# A minibinder against Babesia glutaredoxin-1

A glycine exposed on a helix gave this site on Babesia glutaredoxin-1 its character: with no side chain in the way, a partner could lie directly against the backbone. A second glycine, a methionine and a glutamate lay along the same helix, and a 75-residue minibinder set its strands against them.

Target sequence: METAEISAWINDHLAKSKVVVFSRSTCPYCVKASGILMGEAPSDVTIVDLDDNPNRPAIMEYFRETTGAATVPRVFIGGKFYGDCSKTVSTLQSGELRKALQNAGCHLK

Starting binder sequence: RRYVFIYARAPRREAERLARRLRRRYRGVEVIPLGDDAVVVVRIRRRRGRRVARVIYFEPDEFEEYVEEVARENQ

All structures and changes in binding described here came from computation, not experiment.

## The Ser25 loop and the helix face

The first trial changed binder tyrosine 3 to phenylalanine and alanine 53 to glutamine, and predicted affinity increased. Phe3 still lay against target Ser25 and Thr26, without the earlier backbone hydrogen bond to Ser25. Ala53 had grazed target Met38, whereas Gln53 found no lasting partner. Elsewhere, binder Tyr57 met target Met38 and binder Glu59 paired with target Lys109, while a salt bridge to target Asp49 disappeared. Neither replacement could be credited alone, and both were carried forward.

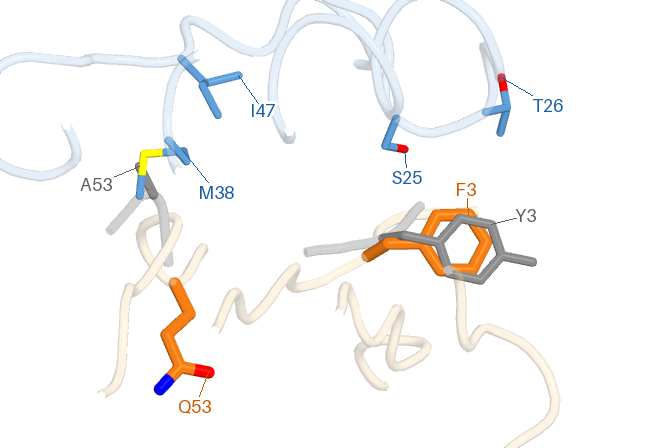
Tyrosine 3 to phenylalanine and alanine 53 to glutamine, with old side chains gray, new ones orange, and target Ser25, Thr26, Met38 and Ile47 blue. Throughout, dashed lines are the polar contacts of just the one model drawn; the discussion ignores those that don't recur across predictions.

With arginine 9 changed to phenylalanine and leucine 34 to asparagine, the binder was predicted to bind far more weakly. Arg9 had hydrogen-bonded to the backbone of target Gly39, and Leu34 had rested among target Ile36, Gly39, Glu40 and Leu92. The variant could not be placed reliably, and either loss might have been responsible.

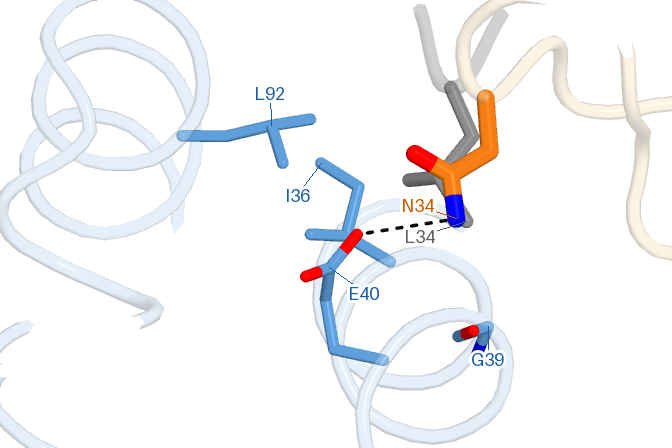
Leucine 34 to asparagine, beside target Ile36, Gly39, Glu40 and Leu92.

Changing only binder arginine 9 to aspartate sharply decreased predicted affinity. No dependable arrangement emerged, but a short carboxylate could presumably neither supply arginine's hydrogen bond to target Gly39 nor sit comfortably near target Glu40.

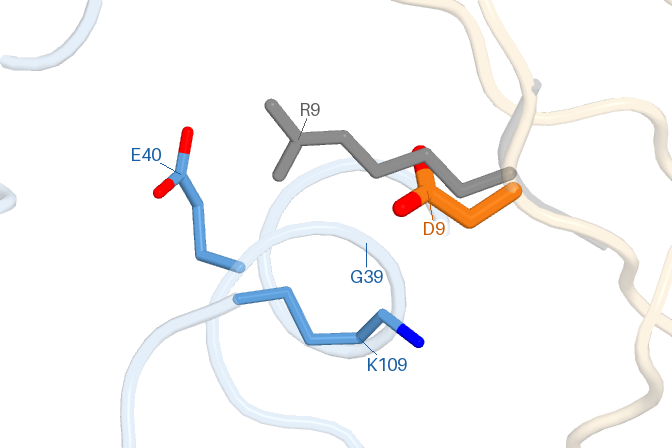
Arginine 9 to aspartate, overlaid on the earlier pose, with target Gly39, Glu40 and Lys109.

The next trial changed binder isoleucine 32 to serine and valine 39 to asparagine, with a strongly negative predicted effect. Both original side chains had covered target Gly35, and Ile32 also touched target Lys32. Polar groups probably suited this close nonpolar fit poorly, although the variant's position was too uncertain to tell.

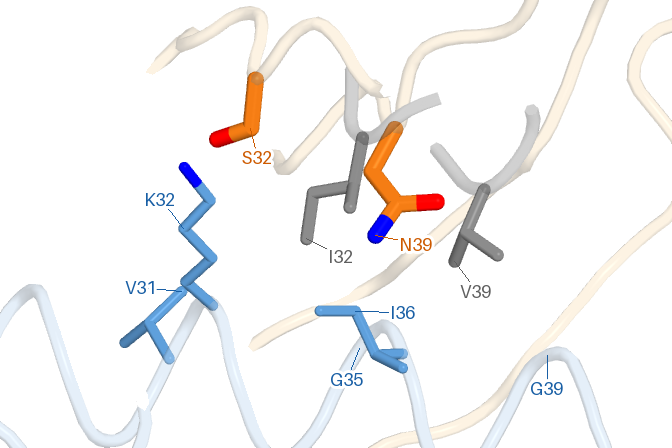
Isoleucine 32 to serine and valine 39 to asparagine, near target Lys32, Gly35 and Ile36.

A milder pair, binder isoleucine 32 to valine and valine 39 to isoleucine, was also predicted to bind much worse. Val32 touched target Lys32 and Ile36 but left Gly35, while Ile39 spread across target Gly35 and Gly39. Binder Arg9 no longer rested on Gly39. Shape, as well as nonpolar character, seemed to matter over the glycines.

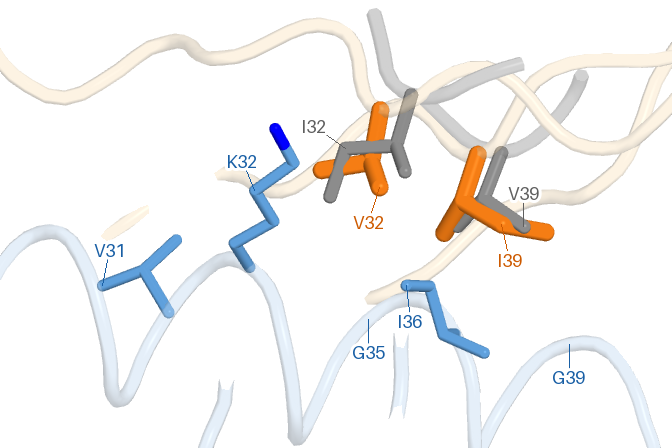
Isoleucine 32 to valine and valine 39 to isoleucine, near target Lys32, Gly35, Ile36 and Gly39.

## The acidic edge and the end of the helix

When arginine 1 was changed to glycine and valine 55 to asparagine, the binder was predicted to bind more tightly. The backbone of Arg1 had hydrogen-bonded to target Ser25; that of Gly1 reached target Asp49 and Asp52. Binder Arg2 and Phe3 gained backbone bonds to target Ser25, and Arg2 another to Asp51. Asn55 touched target Ile47, as valine had. Glycine's flexibility may have let the terminus settle, though its contribution was not isolated. This became the best design so far.

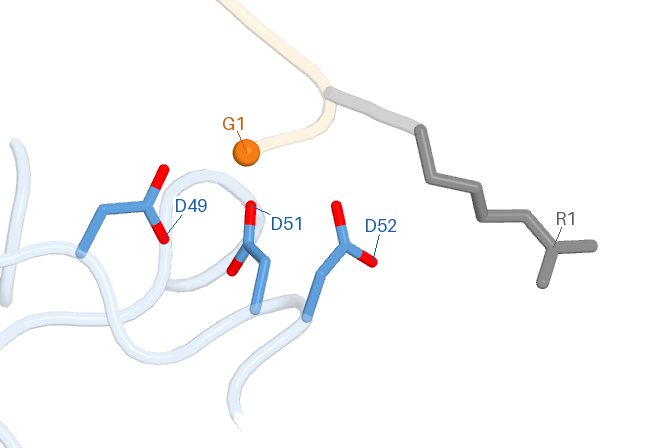
Arginine 1 to glycine, with the old binder overlaid on the new pose near target Asp49, Asp51 and Asp52.

Binder arginine 9 to tyrosine, combined with leucine 34 to tyrosine, brought a large decrease in predicted affinity. In the best design so far, Arg9 formed a salt bridge with target Glu40 besides its bond to Gly39, and Leu34 touched both residues. Two bulky rings may have crowded this spot, but no trustworthy structure resulted.

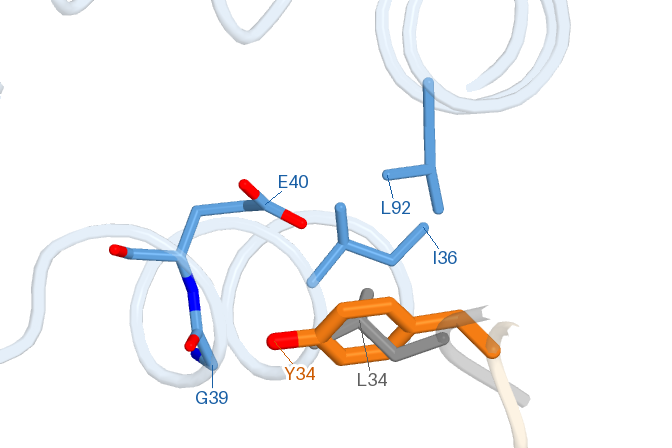
Leucine 34 to tyrosine, with target Ile36, Gly39, Glu40 and Leu92.

For binder arginine 9 to methionine with isoleucine 32 to asparagine, the predicted effect was strongly negative. Methionine offered no charge to target Glu40, and asparagine put an amide where isoleucine had covered target Lys32, Gly35 and Ile36. The binding geometry remained unresolved.

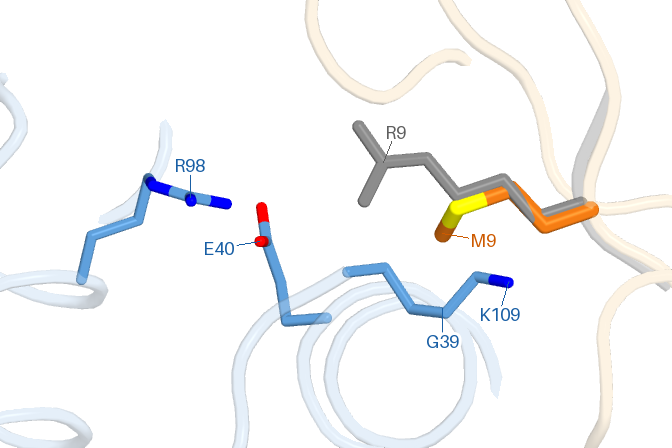
Arginine 9 to methionine, overlaid on the earlier pose, with target Gly39, Glu40, Arg98 and Lys109.

Changing binder arginine 2 to lysine left predicted affinity essentially unchanged. Both residues bonded to target Ser25 and Asp51 through the backbone, which probably explained the tolerance. Arginine was retained.

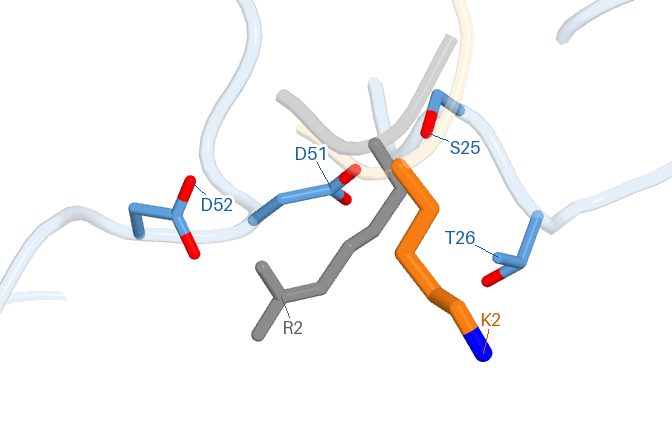
Arginine 2 to lysine, beside target Ser25, Thr26, Asp51 and Asp52.

## The patch around Met38 and Ile47

A binder with tyrosine 7 changed to isoleucine and asparagine 55 to isoleucine was predicted to bind far worse. Tyr7 had spanned target Gly35, Met38 and Ile47, whereas Ile7 reached only Met38. Ile55 kept the contact with target Ile47, and two backbone hydrogen bonds near the binder's amino terminus were lost. Reduced coverage at position 7 was a plausible cause.

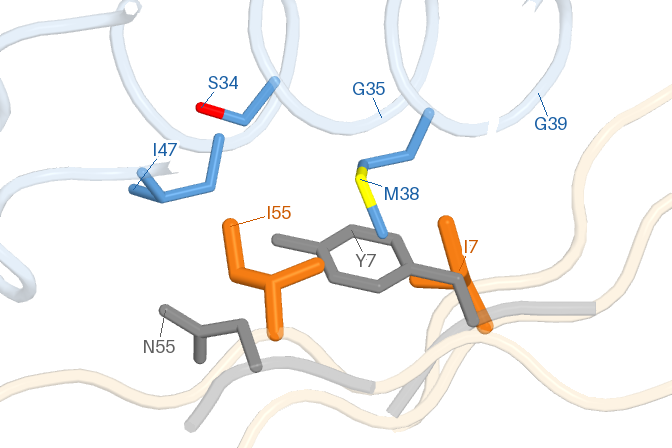
Tyrosine 7 and asparagine 55 each to isoleucine, with target Gly35, Met38 and Ile47.

After binder tyrosine 7 was changed to glutamine and proline 33 to glutamate, predicted affinity decreased steeply. Pro33 had only brushed target Leu92, so the missing ring was the likelier cause, although the variant gave no reliable complex to inspect.

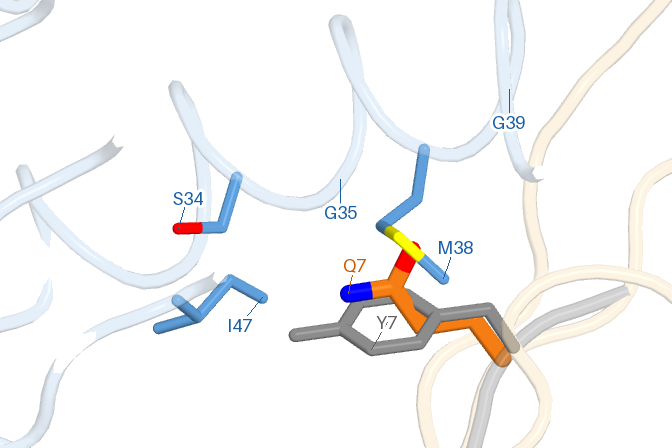
Tyrosine 7 to glutamine, overlaid on the earlier pose, with target Gly35, Met38 and Ile47.

Binder tyrosine 7 to valine with proline 33 to alanine had a negative predicted effect. Val7 retained only target Met38, and Ala33 remained at the fringe of target Leu92. Binder Val41 gained contact with target Val31, while binder Gly1 lost its bond to target Asp52. The contacts did not clearly explain why this pair cost less than the preceding two.

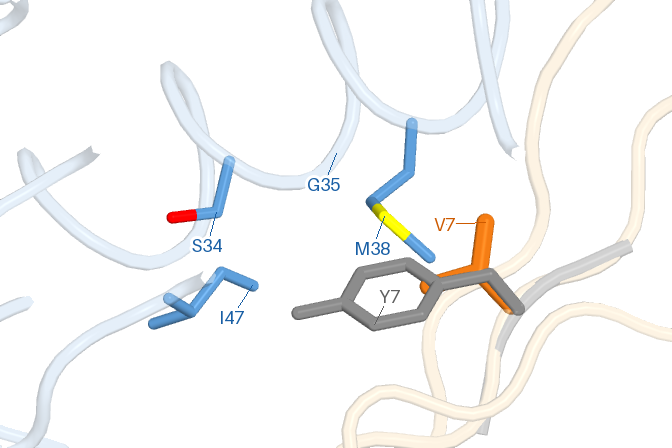
Tyrosine 7 to valine, beside target Ser34, Gly35, Met38 and Ile47.

With tyrosine 7 to glutamine as its sole replacement, the binder was predicted to bind much more weakly. It again lacked a credible placement, this time with Pro33 intact. A flexible amide apparently could not stand in for a broad ring lying across target Gly35, Met38 and Ile47.

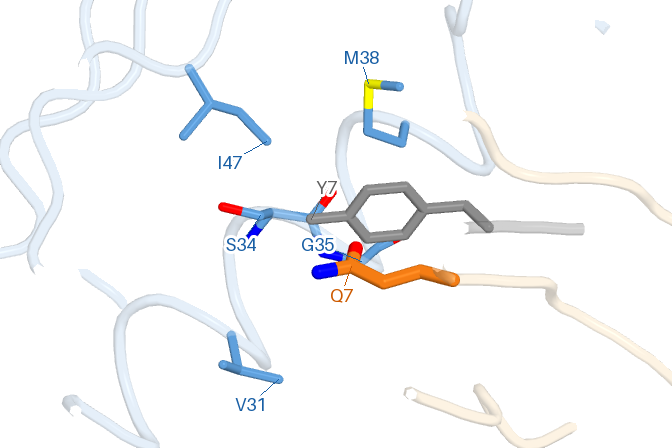
Tyrosine 7 to glutamine, with target Val31, Ser34, Gly35, Met38 and Ile47.

## Around Gly39 and Glu40

Changing binder arginine 9 to tryptophan and isoleucine 32 to histidine greatly decreased predicted affinity. The pair removed the charge facing target Glu40 and the branched side chain over target Gly35. No convincing model showed where the rings went.

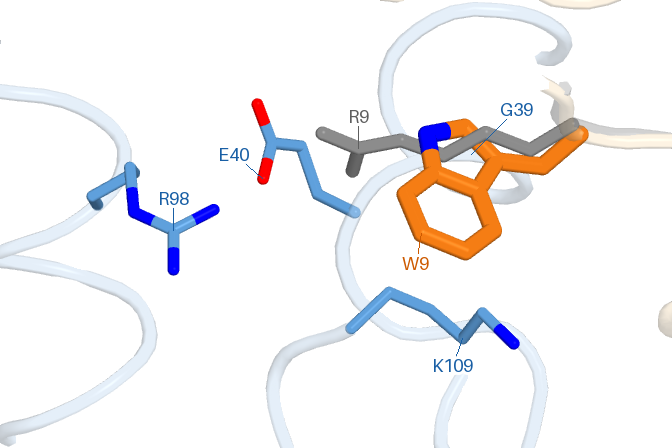
Arginine 9 to tryptophan, overlaid on the earlier pose, with target Gly39, Glu40, Arg98 and Lys109.

On its own, binder arginine 9 to tyrosine had a large negative predicted effect. Tyr9 still lay on target Gly39 but made neither the backbone hydrogen bond nor the salt bridge to Glu40, and binder Leu34 also lost touch with Glu40. New contacts from binder Ile56 to target Met38 and binder Phe58 to target Lys109 did not compensate. Simply covering the glycine appeared insufficient.

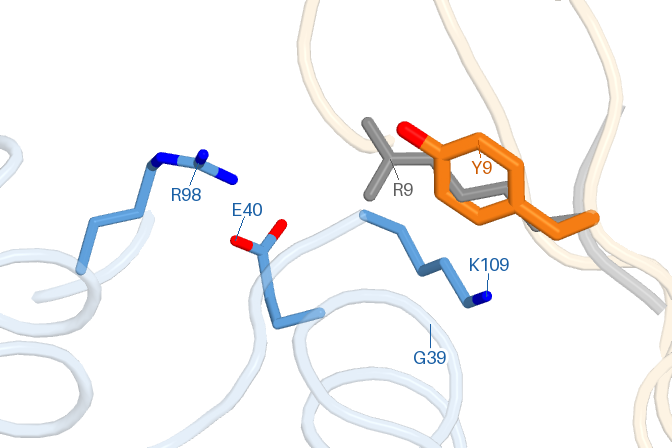
Arginine 9 to tyrosine, beside target Gly39, Glu40, Arg98 and Lys109.

Arginine 2 to glutamine together with arginine 9 to tyrosine gave a binder predicted to bind far worse. Gln2 preserved the backbone bonds to target Ser25 and Asp51. Tyr9 touched target Gly39 and Lys109 without arginine's polar interactions, and binder Glu59 lost its salt bridge to Lys109. Given the previous trial, tyrosine probably accounted for the decline.

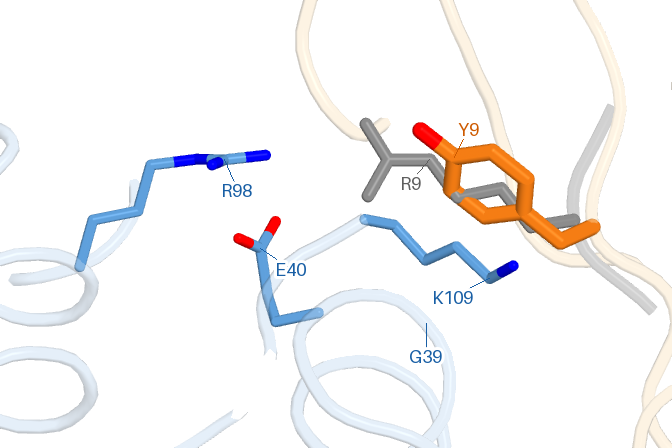
Arginine 9 to tyrosine in the double variant, with target Gly39, Glu40, Arg98 and Lys109.

When binder arginine 9 was changed to methionine and leucine 34 to histidine, predicted affinity decreased markedly. His34 kept leucine's neighbours and added hydrogen bonds to target Glu40 and the backbone of Ile36. Met9, however, merely rested on target Gly39, and several backbone bonds at the binder's amino terminus vanished. Histidine's new bonds seemingly could not offset these losses.

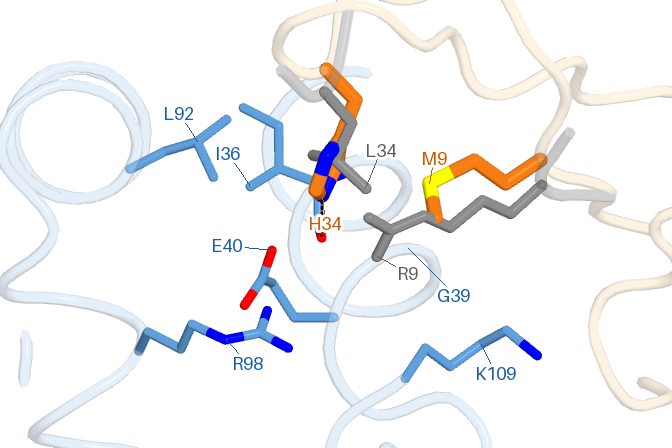
Leucine 34 to histidine and arginine 9 to methionine, near target Ile36, Gly39, Glu40 and Leu92.

## The strand bearing Ile47 and Asp49

Changing binder asparagine 55 to histidine increased predicted affinity. His55 stayed against target Ile47 and added a hydrogen bond to Asp49, which binder Gln53 now also touched. Binder Gly1 and Arg2 gave up backbone bonds, yet the balance was favorable. The imidazole likely suited this spot by offering a flat face to isoleucine and a donor to aspartate. The replacement was kept.

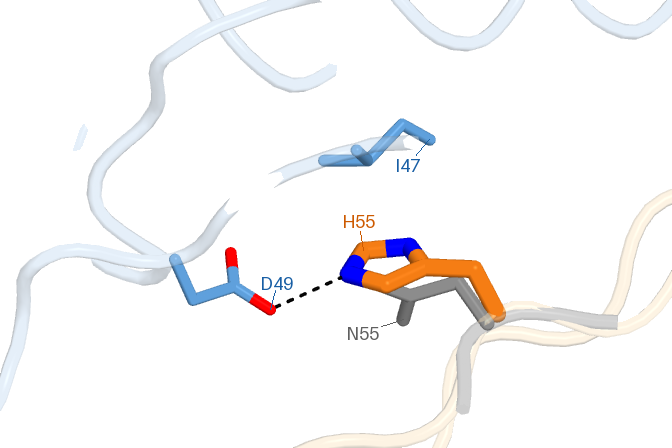
Asparagine 55 to histidine, beside target Ile47 and Asp49.

## The interface as a whole

The best design overall carried arginine 1 to glycine, tyrosine 3 to phenylalanine, alanine 53 to glutamine and valine 55 to histidine. It was predicted to bind far more tightly than the starting binder, and its interface was modelled with confidence.

Final binder sequence: GRFVFIYARAPRREAERLARRLRRRYRGVEVIPLGDDAVVVVRIRRRRGRRVQRHIYFEPDEFEEYVEEVARENQ

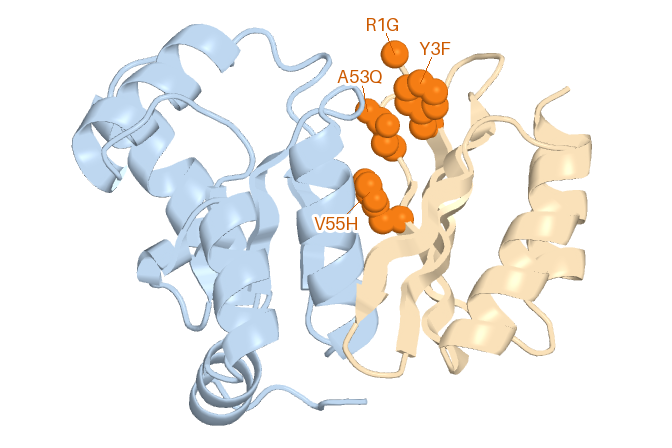
The final complex, with the target pale blue, the binder pale orange, and side chains that differ from the start as orange spheres.

The predictions favored arginine at binder position 9, engaging target Gly39 and Glu40, and tyrosine at position 7, covering target Gly35 and Met38. Histidine at binder position 55 suited the boundary between target Ile47 and Asp49. They also favored keeping the binder's aliphatic Ile32, Leu34 and Val39 against the helix, although these were changed only in paired replacements. Binder Phe3 and Phe5 at target Ser25, and binder Tyr57 and Glu59 at target Lys109, completed the modelled interface, while position 2 tolerated lysine. The changes to avoid, by these predictions, were neutral or acidic residues at binder position 9, smaller nonaromatic ones at position 7, and polar or reshaped side chains over target Gly35.